Mutating a minibinder against an Eggerthellaceae oxidoreductase

The target is an oxidoreductase from Eggerthellaceae, or possibly one domain of it: MENIGMLIDYEWCSGCHSCEVACQMEHGLPVGQTGISVHTVGPWEIAEDNWQYTHLALPTKQCTGCVTRRAKGKLASCAHHCQSKCLQVGPLEDLMAELSNKPSQALFFIQQL

The starting minibinder is: SRRELKEAEKAIIESLIELHRRLSNILVDLMEGKEPSEEIIEVRKEVRRIRRRIKRTSSSGRRIILLMENIYTILTIIQMVLQQN

In silico complex, binder last:
Amino acid sequence: MENIGMLIDYEWCSGCHSCEVACQMEHGLPVGQTGISVHTVGPWEIAEDNWQYTHLALPTKQCTGCVTRRAKGKLASCAHHCQSKCLQVGPLEDLMAELSNKPSQALFFIQQL
Amino acid sequence: SRRELKEAEKAIIESLIELHRRLSNILVDLMEGKEPSEEIIEVRKEVRRIRRRIKRTSSSGRRIILLMENIYTILTIIQMVLQQN
Repeated sequence: MENIGMLIDYEWCSGCHSCEVACQMEHGLPVGQTGISVHTVGPWEIAEDNWQYTHLALPTKQCTGCVTRRAKGKLASCAHHCQSKCLQVGPLEDLMAELSNKPSQALFFIQQL
Repeated sequence: SRRELKEAEKAIIESLIELHRRLSNILVDLMEGKEPSEEIIEVRKEVRRIRRRIKRTSSSGRRIILLMENIYTILTIIQMVLQQN
């Protein structure tokens, strides 16, 4: 099995849900299922003038890594349709090379099978 | 020996990769409404154990540093999700 990752810069995620729809259309998934899920945490006030309000794009167990699209040299469907360009999907080693010290960047592992 | 040191670093990297799989699965479970409290506790123990191993072996390769930073970022995300009530 090959290690696939998803690198997300959630500082720029607007919470638009386009990645969810793109995944559903690419993979023929039924309503209510998707390989990437966007969740809004908050809003609530942590302290005076300090709010928790974040959009989290997270892979689900249904993420395949879009191996068929990527084998053709195309971006994963979710990354292709992300207008904020905050998503990357690919071999884990390549994504680890893209890691930086940005505070809002996270690399997730995609479980395949 | 140098071979033994490289094997120790490889073992640390493999352990860090496995921790990332466990953390990713915890997040998926949380978002599905599950409560993986025992797995969160066990993963936090393993992070402390590996951090001590890294310090003990003076492991400072770039991959080890970045993987550890990523683990702490994912733990922060888990805490953020847990506070969502």

All structures and binding effects here are computed rather than measured, and they may be mistaken.

Step 1. Versus the starting design, L66N+M80G is predicted to bind worse. In the binder's third helix, L66 originally rests on target L99, and M80 on target Q52. The variant has no reliable placement on the target. Asparagine makes a nonpolar contact polar, while glycine removes a side chain and can loosen a helix, so either may be responsible.

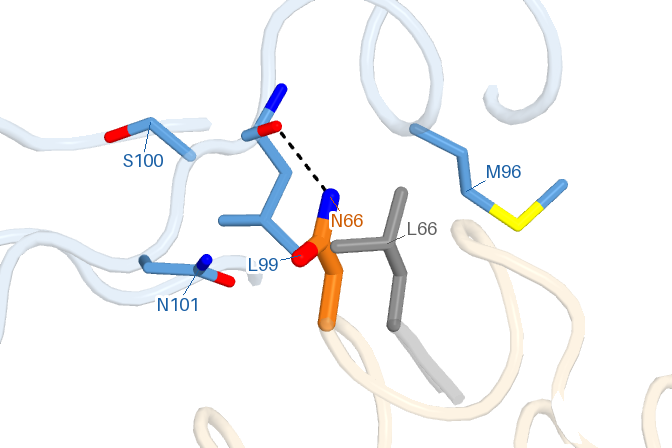
L66N beside target M96, L99, S100 and N101, with the old side chain gray, the new one orange and target residues blue. Dashes in these pictures mark polar contacts in a single prediction; the text goes by what most predictions agree on, which may be fewer bonds.

Step 2. Following I17V+N70E, the modelled complex shows greatly impaired binding. Beforehand, I17 in the binder's first helix touches target F109, and N70 in the third hydrogen-bonds to the backbone of target L107. The new contacts are uncertain. Valine has less reach, and glutamate brings a charge while lacking asparagine's hydrogen-bond donor, which may suit this target strand poorly.

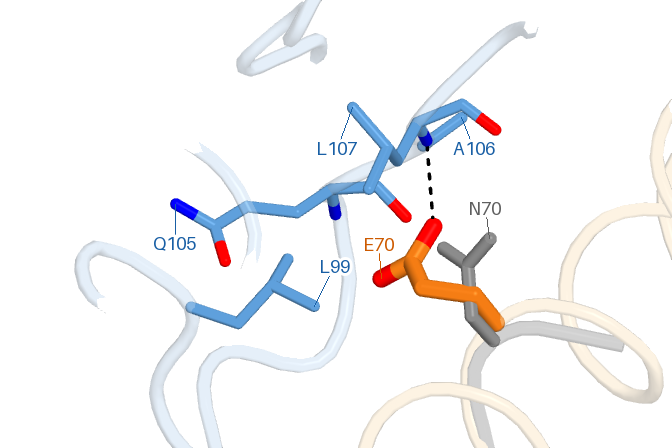
N70E near target L99, Q105, A106 and L107.

Step 3. One would expect N25D+R63S to bind far more weakly than the starting design. Binder N25 only grazes target Q111, whereas binder R63 forms a salt bridge with target E93. No dependable pose emerges for the variant. Serine cannot supply that bridge, and both mutations make the binder more negative, but their effects cannot be separated.

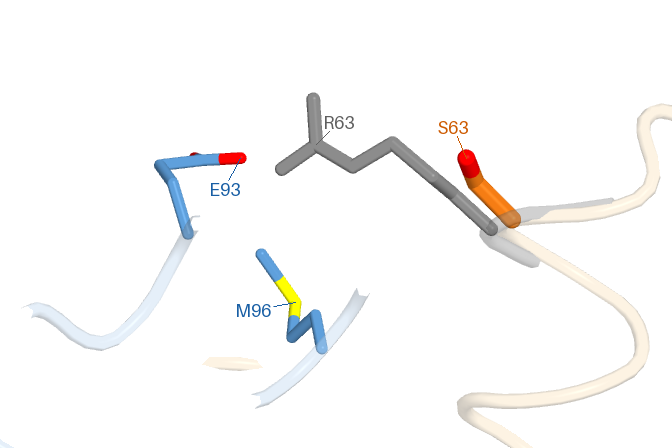
R63S laid onto the earlier design's pose, with target E93 and M96.

Step 4. Against the starting design, R63K+N70A is predicted to bind worse. Lysine lies against target M96 without arginine's bridge to E93. Alanine merely brushes target Q105 and A106, giving up the hydrogen bond to L107. The lost polar pairings apparently outweigh gains elsewhere, including a bond from binder H20 to the same L107 backbone.

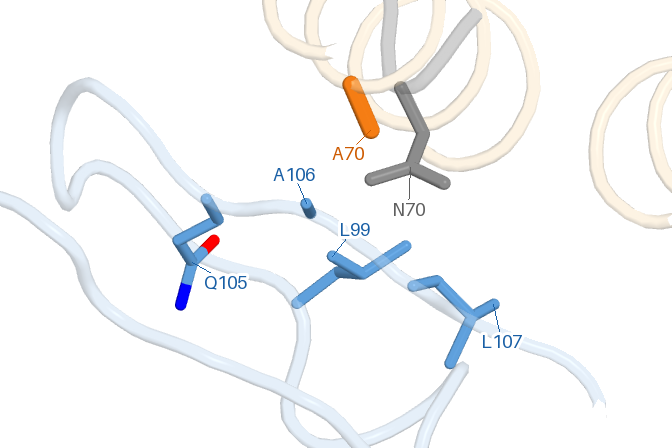
N70A with target L99, Q105, A106 and L107.

Step 5. With N25T+I77Y, computed binding is severely impaired. Binder N25 has little contact to lose, but I77, in the third helix, sits against target Y10 and L56. A long, rigid tyrosine may not fit there, although the variant's position is too uncertain to show this. The starting design remains the current lead.

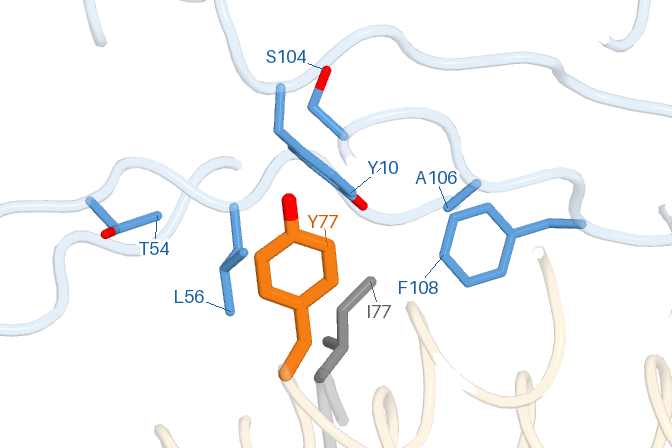
I77Y among target Y10, L56, A106 and F108.

Step 6. V28Q+M31I is expected to bind more tightly than the current lead. Both positions lie late in the first helix. Glutamine keeps valine's contact with target K61 and also reaches T60, plausibly because a longer, polar side chain suits this polar loop. Isoleucine covers target H39 and L58 as methionine does. Binder L27 gains target L58, while binder R21 leaves target F109. Neither mutation can be credited alone, and both are carried forward.

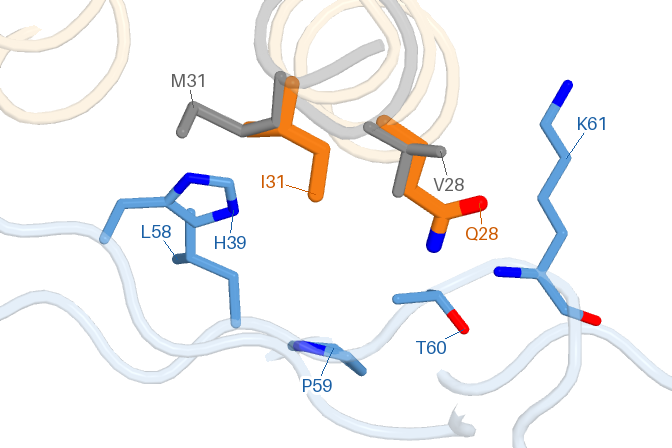
V28Q+M31I beside target H39, L58, P59, T60 and K61.

Step 7. Versus the current lead, L27F+V81A is predicted to bind far worse. Binder L27, in the first helix, nestles against target L58 and F108, while V81 in the third scarcely reaches target L56. The variant cannot be placed with any assurance. Crowding by phenylalanine is a plausible cause, though the smaller alanine may contribute.

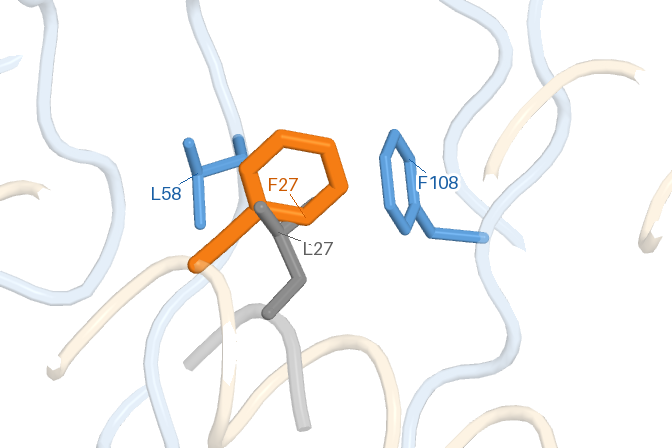
L27F next to target L58 and F108.

Step 8. Following R62G+L66V, the modelled complex shows essentially unchanged binding. In the current lead, binder R62 skims target M96, A97 and L99, and binder L66 now only grazes M96 and L99. Glycine makes no lasting contact, valine settles on target L99, and binder N25 gains a hydrogen bond to target Q111. These lightly engaged positions seem tolerant of the pair, which is not kept.

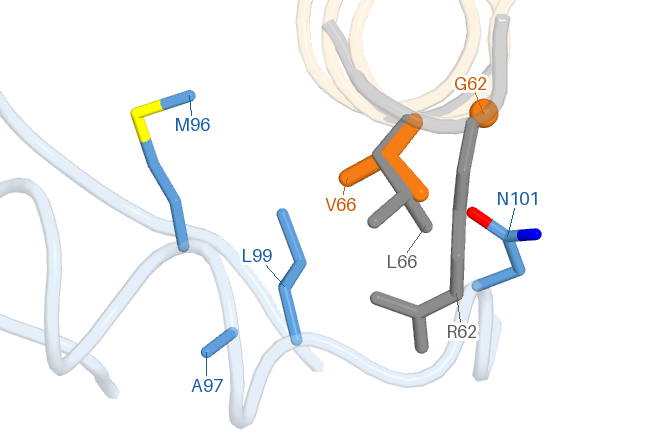
R62G+L66V near target M96, A97, L99 and N101.

Step 9. One would expect L27M+L67N to bind much more weakly than the current lead. Methionine retains target L58 but trades F108 for P59. At binder position 67, leucine's contact with target M96 gives way to asparagine's with L99, A106 and L107, including a hydrogen bond to the L107 backbone. The binder shifts, and its D29 loses a salt bridge to target K61. The new contacts apparently fail to repay the disturbed packing.

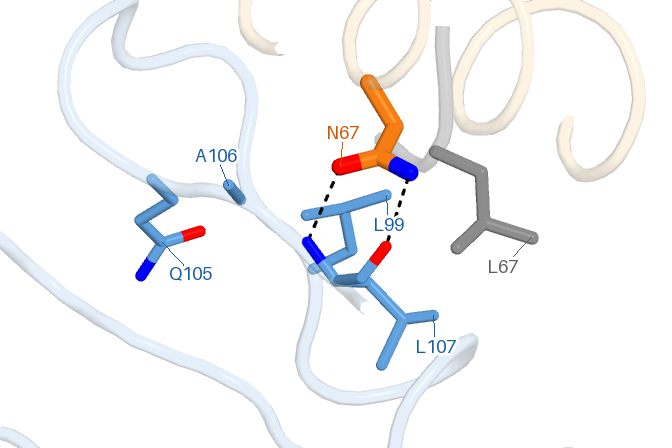
L67N with target L99, Q105, A106 and L107, the old binder laid onto the new pose.

Step 10. Relative to the current lead, S24T+E69R is predicted to bind far better. In that lead, binder S24 hardly meets target F109, and binder E69 hardly meets target N101. Threonine hydrogen-bonds to the F109 backbone. Arginine extends from the third helix along target N101 and K102 and bonds to the backbones of S100, K102 and Q105, its several donors probably suiting the carbonyls around this loop. Binder T73 also gains a bond to the backbone of target P103. The pair is carried forward, with the credit undivided.

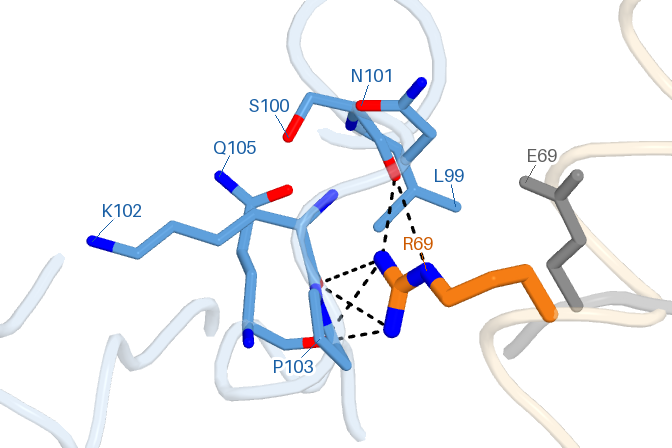
E69R beside target S100, N101, K102, P103 and Q105.

Step 11. After T24W+Q28W, computed binding is impaired. Binder W24 spreads over target P59, T60, F108, I110 and Q111, bonding to the backbone of P59 in place of F109. Binder W28 still touches target T60 and K61, but lacks the backbone bonds to P59 and T60 that glutamine makes in the current lead. Binder D29 also loses its salt bridge. Added bulk seems a poor exchange for these polar contacts.

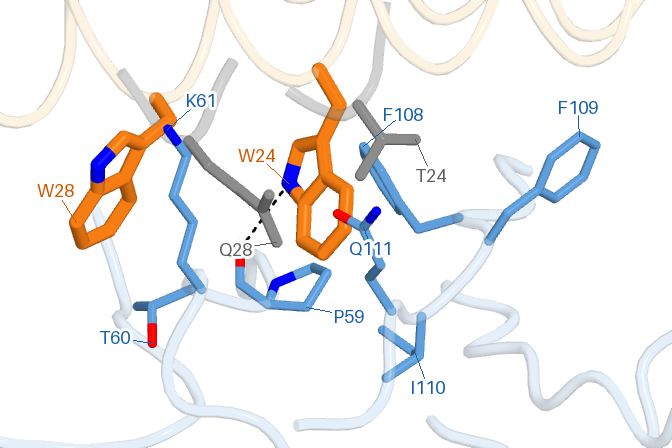
T24W+Q28W among target P59, T60, K61, F108 and F109.

Step 12. I77A+Q84K is expected to bind far more weakly than the current lead. Isoleucine spans target Y10, L56 and L58, whereas alanine reaches only L56. At the end of the third helix, glutamine's hydrogen bond to the backbone of target T40 disappears, and lysine finds no stable partner. Either the thinner hydrophobic packing or the missing bond could explain the decline.

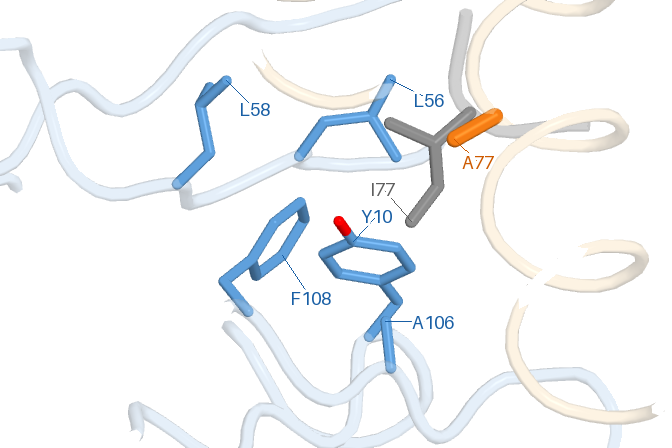
I77A with target Y10, L56, L58, A106 and F108.

Step 13. Versus the current lead, R69W+V81F is predicted to bind far worse. Tryptophan touches target N101 but makes none of arginine's backbone bonds, and binder T73 loses its bond to target P103. Phenylalanine reaches target H39, where valine only brushes L56 and L58, while binder I77 leaves target L56. The dismantled loop network is a likely cause, though bulk at position 81 may add to it.

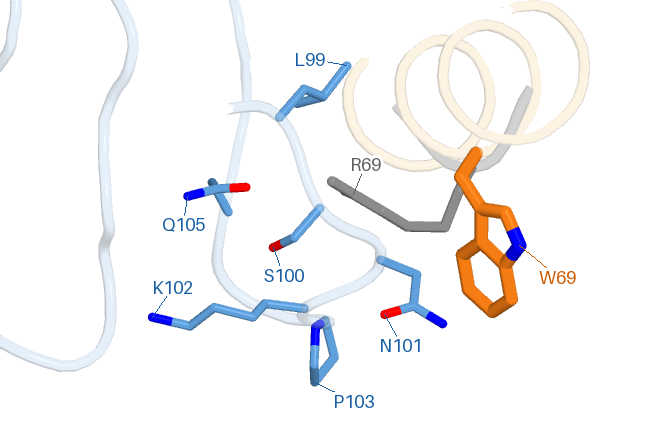
R69W beside target S100, N101, K102, P103 and Q105.

Step 14. Following H20L+P36V, the modelled complex shows improved binding. In the first helix, histidine touches target F109, while leucine touches both L107 and F109, suggesting that a nonpolar side chain better matches this hydrophobic strand. Binder I17, T24 and Q28 gain packing as R69, N70 and T73 lose some. Binder loop position 36 has no persistent target contact as proline or valine, but an indirect effect remains possible. Both mutations are carried forward.

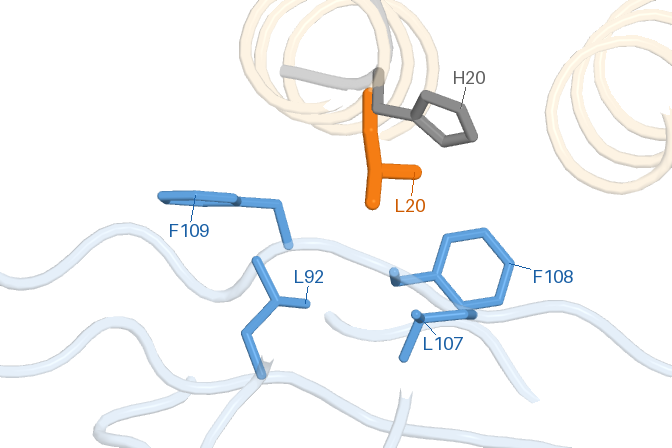
H20L near target L92, L107, F108 and F109.

Step 15. One would expect T73H+I77L to bind about as tightly as the current lead. Leucine preserves isoleucine's contacts with target Y10 and L56. Histidine lies against target S104 and Q105, bonding to the backbone of Q105 instead of P103, while binder R69 loses its bonds to target S100 and K102. Gains and losses appear to cancel, and the current lead stays.

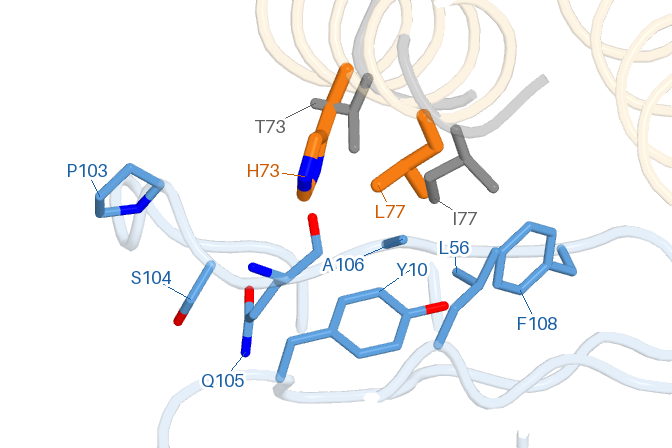
T73H+I77L with target Y10, L56, P103, S104 and Q105.

Step 16. Against the current lead, N70Y+Q83F is predicted to bind worse. Tyrosine contacts target L7, L99, Q105 and L107 but forfeits asparagine's bond to the L107 backbone. Near the binder's C-terminus, phenylalanine rests on target W44, which glutamine only grazes. As in steps 2 and 4, replacing binder N70 accompanies a decline, suggesting that its hydrogen bond matters, although it is never changed alone.

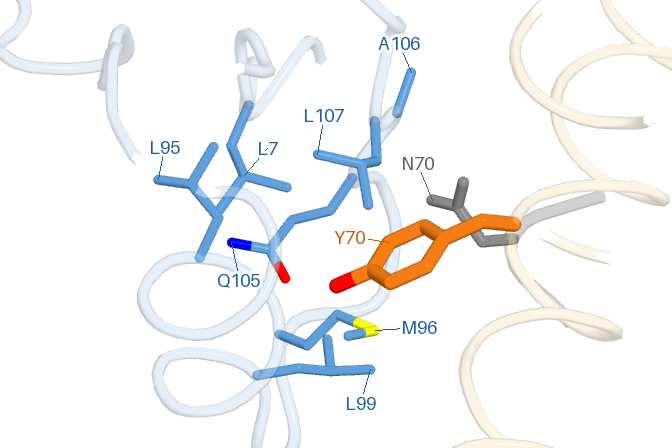
N70Y among target L7, L99, Q105 and L107.

Step 17. With N25R+E32D, computed binding is about unchanged. Both original first-helix residues make only glancing contact with target K61. Arginine now lies against that lysine, and aspartate forms a salt bridge with it, while binder Q28 loses packing on target P59. The added positive charge nearby may offset the new bridge. Neither mutation is kept.

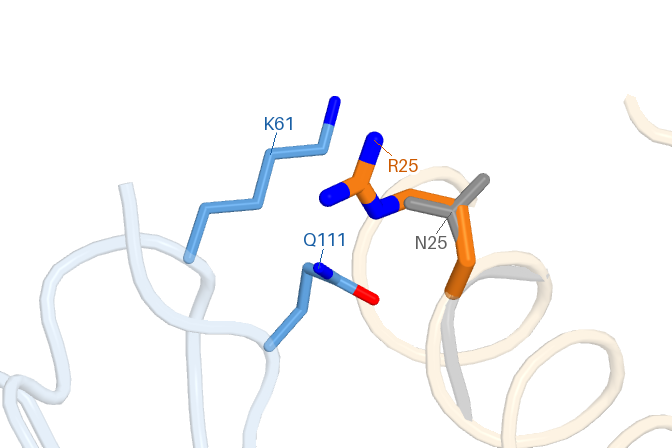
N25R near target K61 and Q111.

Step 18. R21H+T24V is expected to bind more weakly than the current lead. Histidine keeps the contact with target F109 that arginine has in this lead and adds a hydrogen bond to Q111. Valine resembles threonine in shape and still touches target F108, but has no hydroxyl to bond with the F109 backbone. Binder L20, Q28 and I31 also lose packing. Together with step 11, this suggests a role for threonine's backbone bond. The pair is not kept.

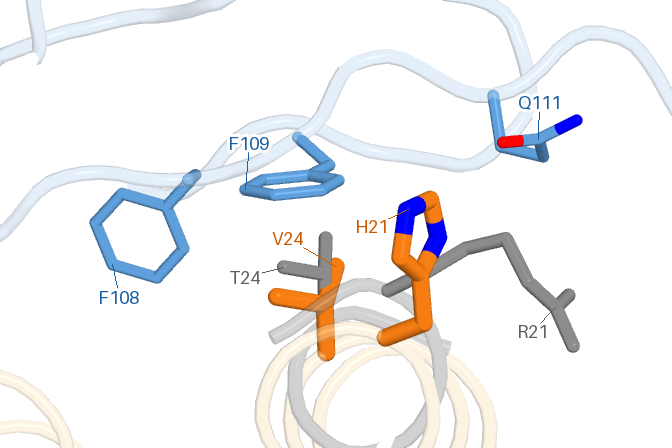
R21H+T24V beside target F108, F109 and Q111.

The best design overall comes from step 14, carries H20L+S24T+V28Q+M31I+P36V+E69R, and is predicted to bind far better than the start: SRRELKEAEKAIIESLIELLRRLTNILQDLIEGKEVSEEIIEVRKEVRRIRRRIKRTSSSGRRIILLMRNIYTILTIIQMVLQQN

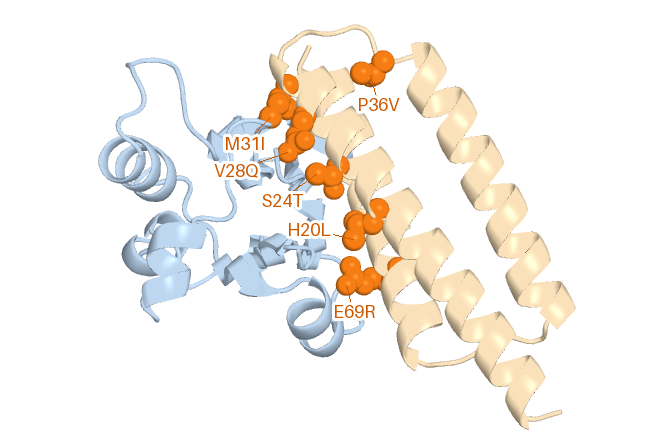
The final complex, with the target pale blue, the binder pale orange and side chains that differ from the start as orange spheres.

The predictions favor a binder that covers the target's hydrophobic surface with medium-sized aliphatic side chains. Binder I17 and L20 meet target F109, L27 and I74 meet target F108, and I31 meets target H39 and L58. Binder L67 covers target M96, and isoleucine or leucine at 77 covers target Y10 and L56.

Around this packing, they favor side chains that hydrogen-bond to the target's backbone: binder T24 to target F109, Q28 to target P59 and T60, N70 to target L107, and R69 to target S100, K102 and Q105. Binder D29 keeps a salt bridge with target K61, but a variant adding another shows no predicted gain.

Because every mutation comes in a pair, preferences at single positions remain inferences. With that limit, the predictions favor avoiding aromatic bulk at binder positions 24, 27, 28, 69, 70 and 77, polar replacements for L66 and L67, and truncation of I77. They also favor keeping the backbone bonds of T24 and N70 over exchanging them for broader contact.